# Substitutions in a nanobody against a DUF3786 domain-containing protein

The target is a DUF3786 domain-containing protein from Chloroflexota.

Target sequence: MGLKDKKLVNLQEIEGAVSPHTRQIDMALKTRKEALEYVADVPKLAEFIGGKAESLGIGEDWAISKEIFPGVQVFFIFNRADDEFPSNLRVLFSGDRIKLMKGEDLAGFVILYVIHMLRYVRDSNPGKQLPEVCYRV

Starting nanobody, numbered sequentially along the chain: EVQLVESGGGLVKPGGSLRLSCAASGFTDENYTDAWFRQAPGKEREFVSKIDSFGYTDYADSVKGRFTISRDNAKNSLYLQMNSLRAEDTAVYYCARRTYRRGRKITIWGQGTLVTVSS

Modelled complex:
Amino acid sequence: MGLKDKKLVNLQEIEGAVSPHTRQIDMALKTRKEALEYVADVPKLAEFIGGKAESLGIGEDWAISKEIFPGVQVFFIFNRADDEFPSNLRVLFSGDRIKLMKGEDLAGFVILYVIHMLRYVRDSNPGKQLPEVCYRV
Amino acid sequence: EVQLVESGGGLVKPGGSLRLSCAASGFTDENYTDAWFRQAPGKEREFVSKIDSFGYTDYADSVKGRFTISRDNAKNSLYLQMNSLRAEDTAVYYCARRTYRRGRKITIWGQGTLVTVSS
């Protein structure tokens, strides 16, 4: 319900049925989502990447929006693992200027900012054993 | 009344294929995640695959490249295509839908369908 009010779309809805950059996003998120379990202070993570913490009302544990281009925002939406489901990291886009951006550029910004989030995880968890991807930022 | 009904289980030889179906009825939520889980004898139920209402999929490592989840919204049906089946895939397979209502995560489970992979 709240996602439709913000008119959020995935990259496949932007690029069409054959979307090579959707797979690029999927891989970047899947390999990094476990690291985001180490985020304790979501407002600080949002500030670190220059974004805003959001409440979407869809059962997410947290969401962060980032304006990546004037009139274009990306939403990172995270659910922690629980006793039934693994963790889940998704991205959706909004904005009246989405059509001005190529899918490869949207994917590039997603990858850039998820790597930024991993830098925050590394910096905010000194002395912890973190997923390997946190050390390749 | 909400309901999930699995079908398509059966006996198949190693290397074979099977397609599971899950019919959903009575659901009104627009934000949800559909998933398949499985439980082998003497083991805990484990996650197999999911597809959310935005099309994002995920797979357990043990099934990646062999299993494909899909959904047909017009038929309110969830599918699991299982290829290159192995003996360790033998389990009762459950479909599930997770919804969000009034600050709660609610999971509805199907009854299960038995898949046996055996020579």

All structures and outcomes here come from computational prediction rather than measurement.

## Trial 1: E30→D and A35→V

Together, E30→D and A35→V lower predicted affinity relative to the starting design, the initial baseline. In CDR1, the shorter D30 keeps the salt bridge to target K4 but loses the packing against it, while V35 meets target F85 as alanine does. Binder D58 gains contact with target K30. This trial cannot apportion the loss between the substitutions.

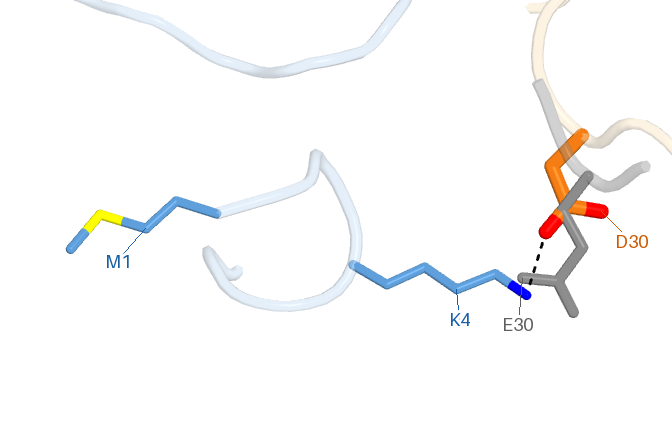
E30→D beside target M1 and K4, with the old side chain gray, the new one orange and target residues blue. These views use one predicted model apiece and draw its polar contacts as dashes; the discussion ignores those that don't recur across predictions.

## Trial 2: R98→Y

Carrying R98→Y, the nanobody is predicted to bind far more weakly than the baseline. In CDR3, R98 forms salt bridges with target D82 and E84 and lies against target F85. The variant cannot be placed reliably, plausibly because neutral tyrosine cannot complement this acidic patch.

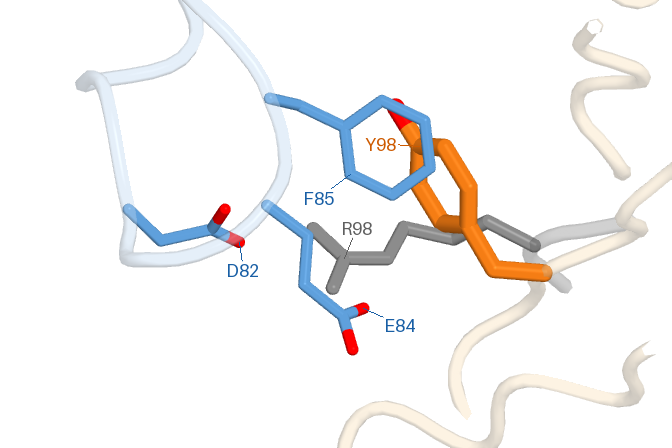
R98→Y with target D82, E84 and F85.

## Trial 3: E30→D

The modelled interaction of the E30→D variant roughly keeps the strength of the baseline, which is retained. Here D30 makes no persistent contact, so the salt bridge to target K4 appears to contribute little. This points to A35→V as the likelier liability in trial 1.

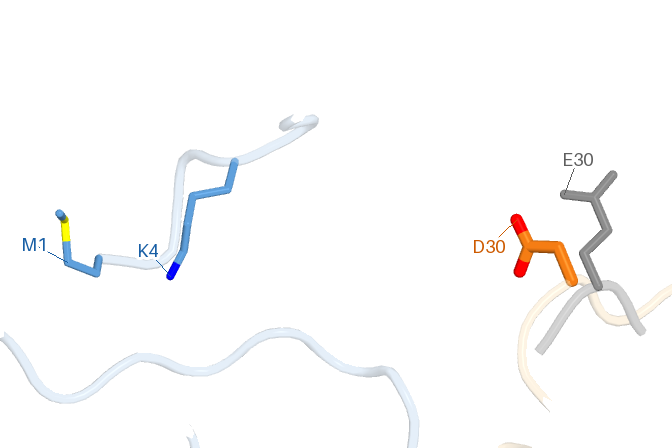
E30→D near target M1 and K4.

## Trial 4: K105→N

K105→N raises predicted affinity, and the variant becomes the baseline. This CDR3 position exchanges a salt bridge with target D61 for a hydrogen bond to the backbone of target G59. A short amide may fit against this target loop better than a long, flexible lysine.

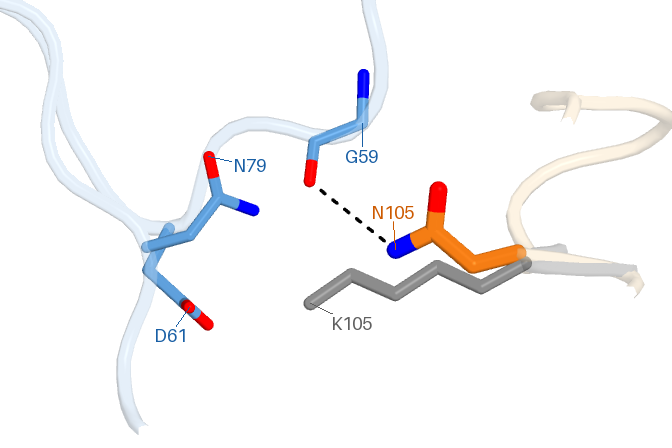
K105→N with target G59, D61 and N79.

## Trial 5: R98→Q

With R98→Q, the nanobody is expected to be a weaker binder than the baseline. Glutamine still touches target F85, but a hydrogen bond to target D82 replaces the salt bridges. The binder shifts, making new contacts with target N79, N88 and R90 while loosening its hold on target G57–G59. Positive charge therefore seems important at position 98.

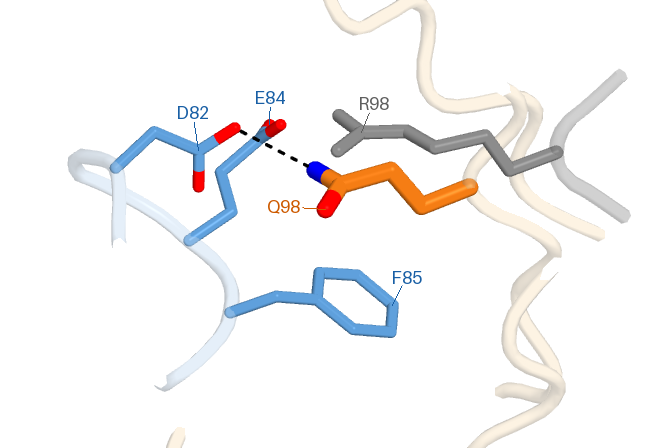
R98→Q with target D82, E84 and F85.

## Trial 6: A35→V

The computed interaction of the A35→V variant loses strength against the baseline. Both side chains rest against target F85, so the contacts alone do not explain the loss. Branched valine may crowd the aromatic ring.

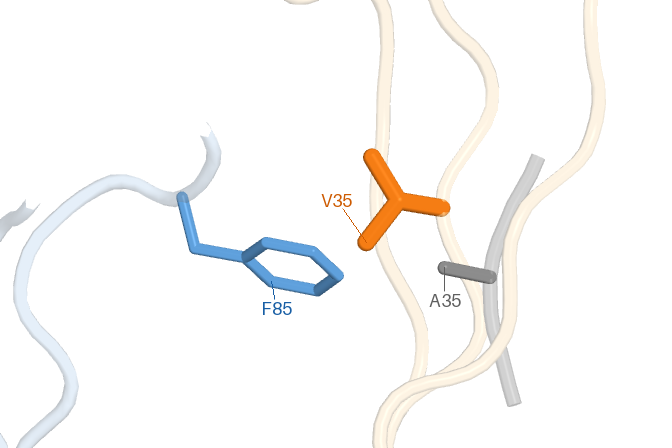
A35→V beside target F85.

## Trial 7: A35→Q

A35→Q sharply lowers predicted affinity. Alanine adjoins target F85, whereas the glutamine variant has no dependable binding geometry. Taken with the valine result, this suggests a tight site that tolerates a longer, polar side chain even less.

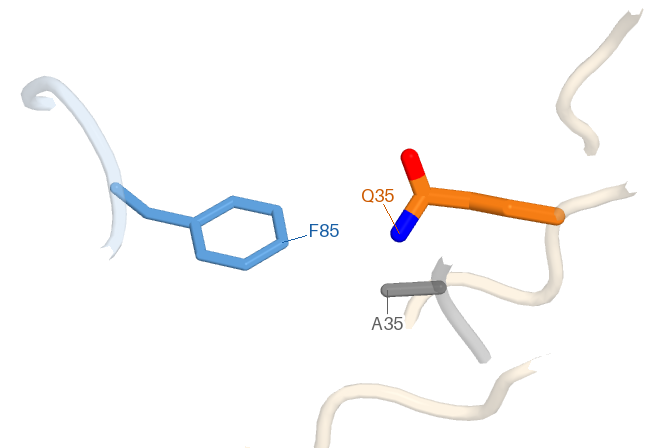
A35→Q beside target F85.

## Trial 8: F54→V and T107→Y

Carrying F54→V and T107→Y, the nanobody is predicted to be a far weaker binder. In the baseline, CDR2 residue F54 contacts target L3 and L92, and CDR3 residue T107 hydrogen-bonds to target E84. The variant's placement is uncertain; lost hydrophobic surface, added bulk at position 107 or both could be responsible.

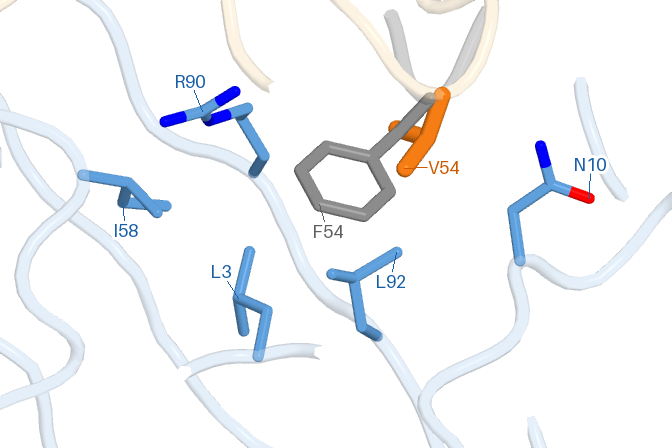
F54→V, with the variant overlaid on the earlier design's pose, among target L3, N10, I58, R90 and L92.

## Trial 9: Y100→K

The modelled interaction of the Y100→K variant is weaker than the baseline's. In CDR3, Y100 lies along target G57, I58 and G59; lysine keeps only G59 of these and adds a salt bridge to target D61. Binder N105 also switches its hydrogen bond from target G59 to D82. The new charge pair apparently cannot replace the ring's broad contact.

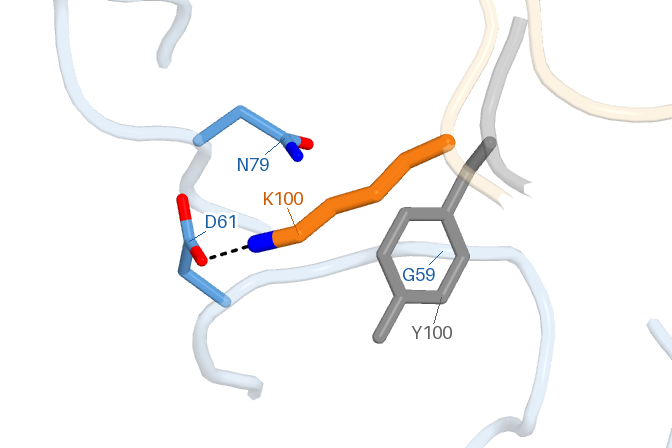
Y100→K, with the old binder overlaid on the new pose, near target G59, D61 and N79.

## Trial 10: Y100→T

Y100→T reduces predicted affinity. Threonine reaches only G59 of the target loop, and binder N105 again loses its hydrogen bond to that residue's backbone. Tyrosine may thus both cover the loop and help position N105.

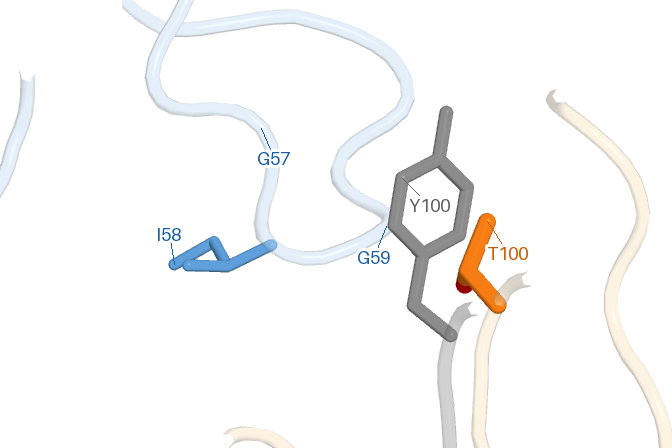
Y100→T with target G57, I58 and G59.

## Trial 11: E30→D and N105→E

With E30→D and N105→E, the nanobody is expected to bind far more weakly than the baseline. Position 30 is marginal before and after. E105 gives up the bond to target G59 and brings a negative charge near target D82, and binder T107 loses its bond to target E84. New polar contacts elsewhere do not compensate. Since E30→D alone is about neutral in trial 3, N105→E is the likelier cause.

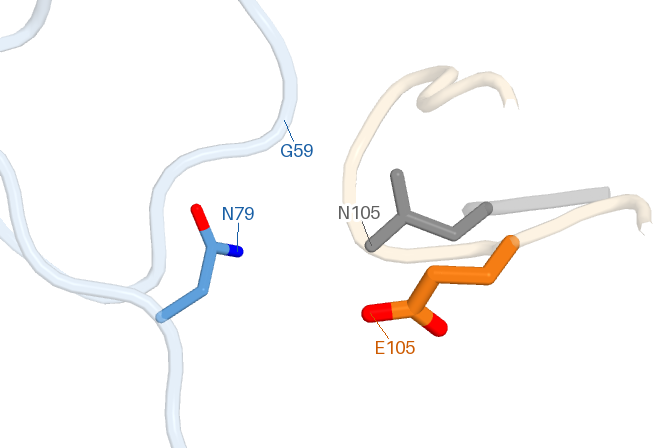
N105→E with target G59 and N79.

## Trial 12: G55→D

The computed interaction of the G55→D variant gains strength, making it the new baseline. Glycine at this CDR2 position has no stable target contact, and aspartate only grazes target N10. So light a contact does not explain the gain.

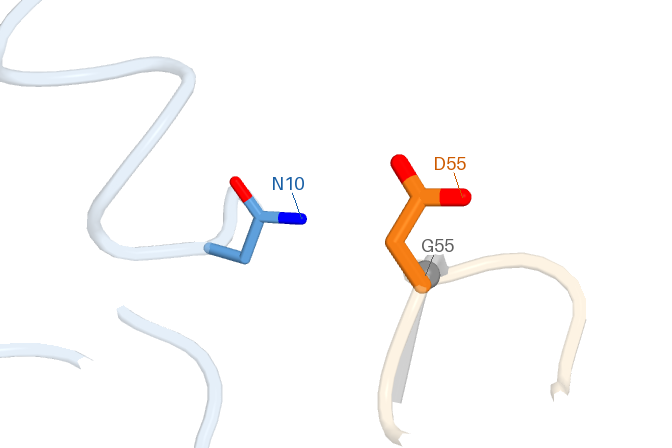
G55→D beside target N10.

## Trial 13: E30→D

On the updated baseline, E30→D leaves predicted affinity essentially unchanged and is not kept. The salt bridge to target K4 disappears with no lasting replacement, again suggesting that it is dispensable.

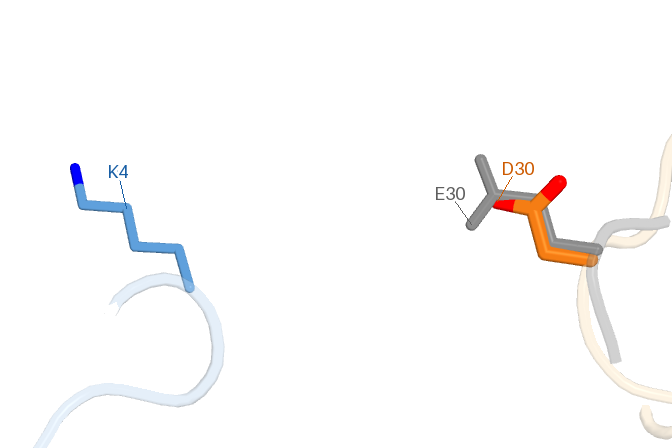
E30→D beside target K4.

## Trial 14: Y100→G

Carrying Y100→G, the nanobody is predicted to be much weaker than the baseline. Glycine loses target G57 and merely brushes target I58 and G59, while binder T107 loses its packing against target E84. The larger penalty than with lysine or threonine fits a need for side-chain surface, though added loop flexibility may contribute.

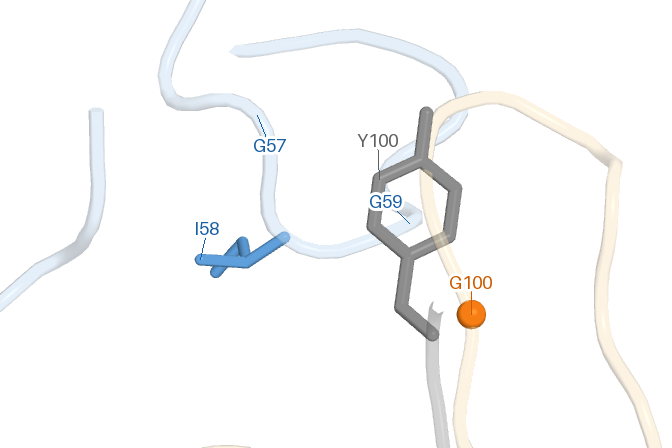
Y100→G with target G57, I58 and G59.

## Trial 15: N105→K

The modelled interaction of the N105→K variant loses strength against the baseline. The reversion restores the salt bridge to target D61 at the cost of the bond to target G59, and binder Y100 and D58 lose contact with target G57 and K30, respectively. The preference for asparagine agrees with trial 4.

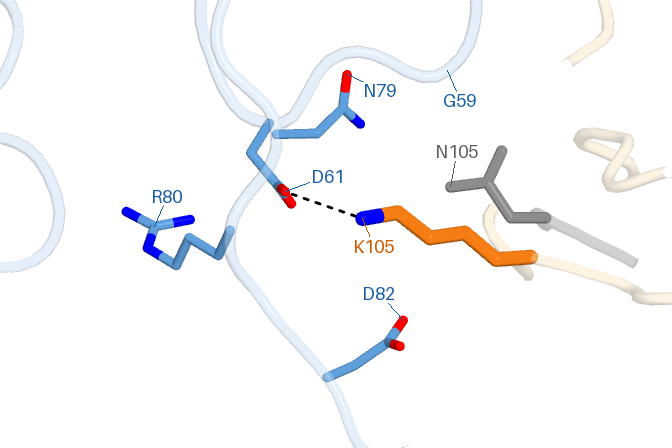
N105→K with target G59, D61, N79, R80 and D82.

## Trial 16: N31→Y and Y56→D

N31→Y and Y56→D together raise predicted affinity, and both enter the baseline. In CDR1, Y31 keeps the contact with target I58 and extends to target L3. In CDR2, D56 stays against target R90 and trades tyrosine's contacts with target V91 for a hydrogen bond to target N88, although it approaches the like-charged target D26. Either the wider hydrophobic contact or the new bond could account for the gain.

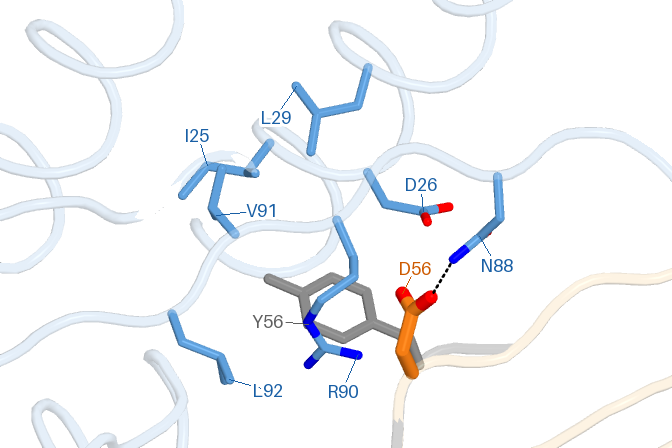
Y56→D among target D26, L29, N88, R90 and V91.

## Trial 17: Y31→M and D58→Y

With Y31→M and D58→Y, the nanobody is expected to bind far more weakly than the baseline. M31 loses target L3 and scarcely reaches target I58. In CDR2, position 58 moves its contact from target K30 to N88, and binder D56 loses its hydrogen bond to that asparagine. Either disruption may matter, despite contacts gained elsewhere.

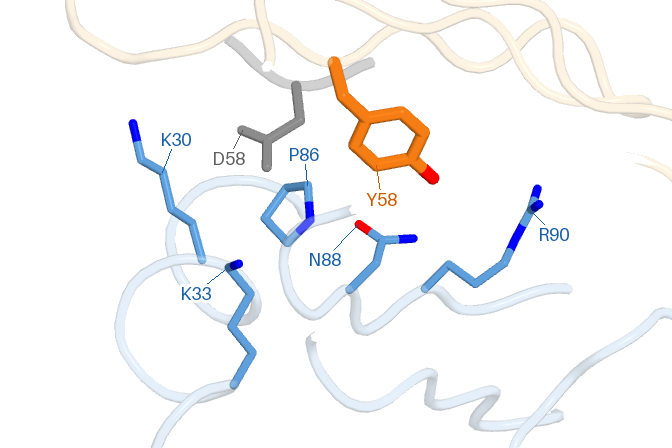
D58→Y with target K30, K33, P86, N88 and R90.

## Trial 18: F54→S

The computed interaction of the F54→S variant is weaker than the baseline's. Serine preserves the backbone hydrogen bond to target N10 and the contact with target L92, but no longer reaches target L3. The phenyl ring probably helps by spanning both leucines.

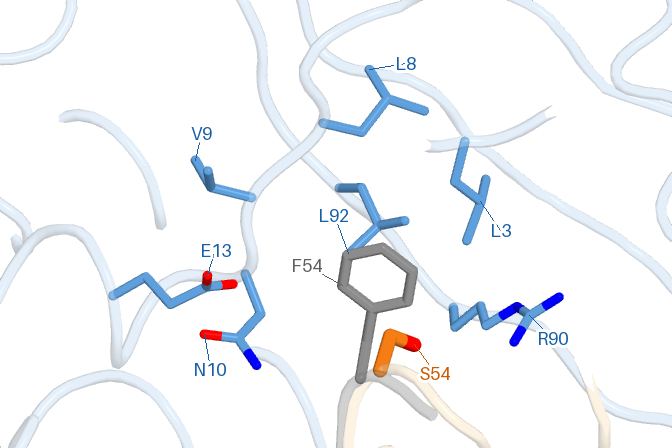
F54→S among target L3, N10, R90 and L92.

## The best design and the target's preferences

The best design comes from trial 16 and carries N31→Y, G55→D, Y56→D and K105→N. It is predicted to bind far more strongly than the start, with a confidently modelled interface.

Final sequence: EVQLVESGGGLVKPGGSLRLSCAASGFTDEYYTDAWFRQAPGKEREFVSKIDSFDDTDYADSVKGRFTISRDNAKNSLYLQMNSLRAEDTAVYYCARRTYRRGRNITIWGQGTLVTVSS

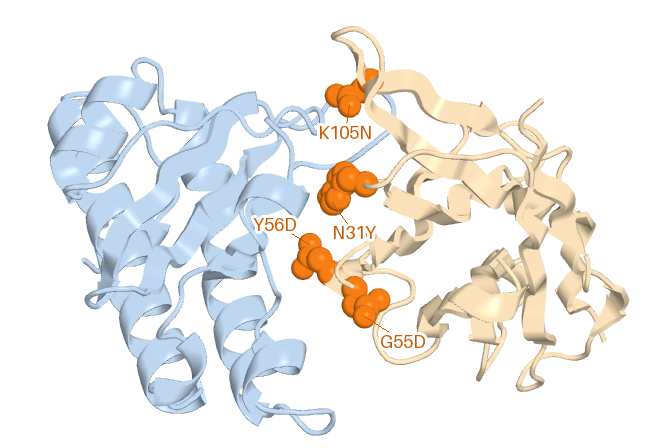
The final complex, with the target pale blue, the binder pale orange and side chains that differ from the start as orange spheres.

Around target D82, E84 and F85, the predictions favor a positively charged arginine at binder position 98 and a small alanine at 35. Along target G57–G59, they favor a broad aromatic side chain at binder 100 and a neutral hydrogen-bonding asparagine at 105. Target L3 and L92 suit phenylalanine at binder 54. Binder Y31 and D56 are favored as a pair, and D55 helps for reasons that remain unclear.

The predictions disfavor enlarging binder position 35, neutralizing 98, removing the ring at 54 or 100, and placing either charge at 105. Salt bridges appear unequal in value: those from binder R98 seem central, the one to target K4 seems optional, and those to target D61 do not repay the contacts they replace.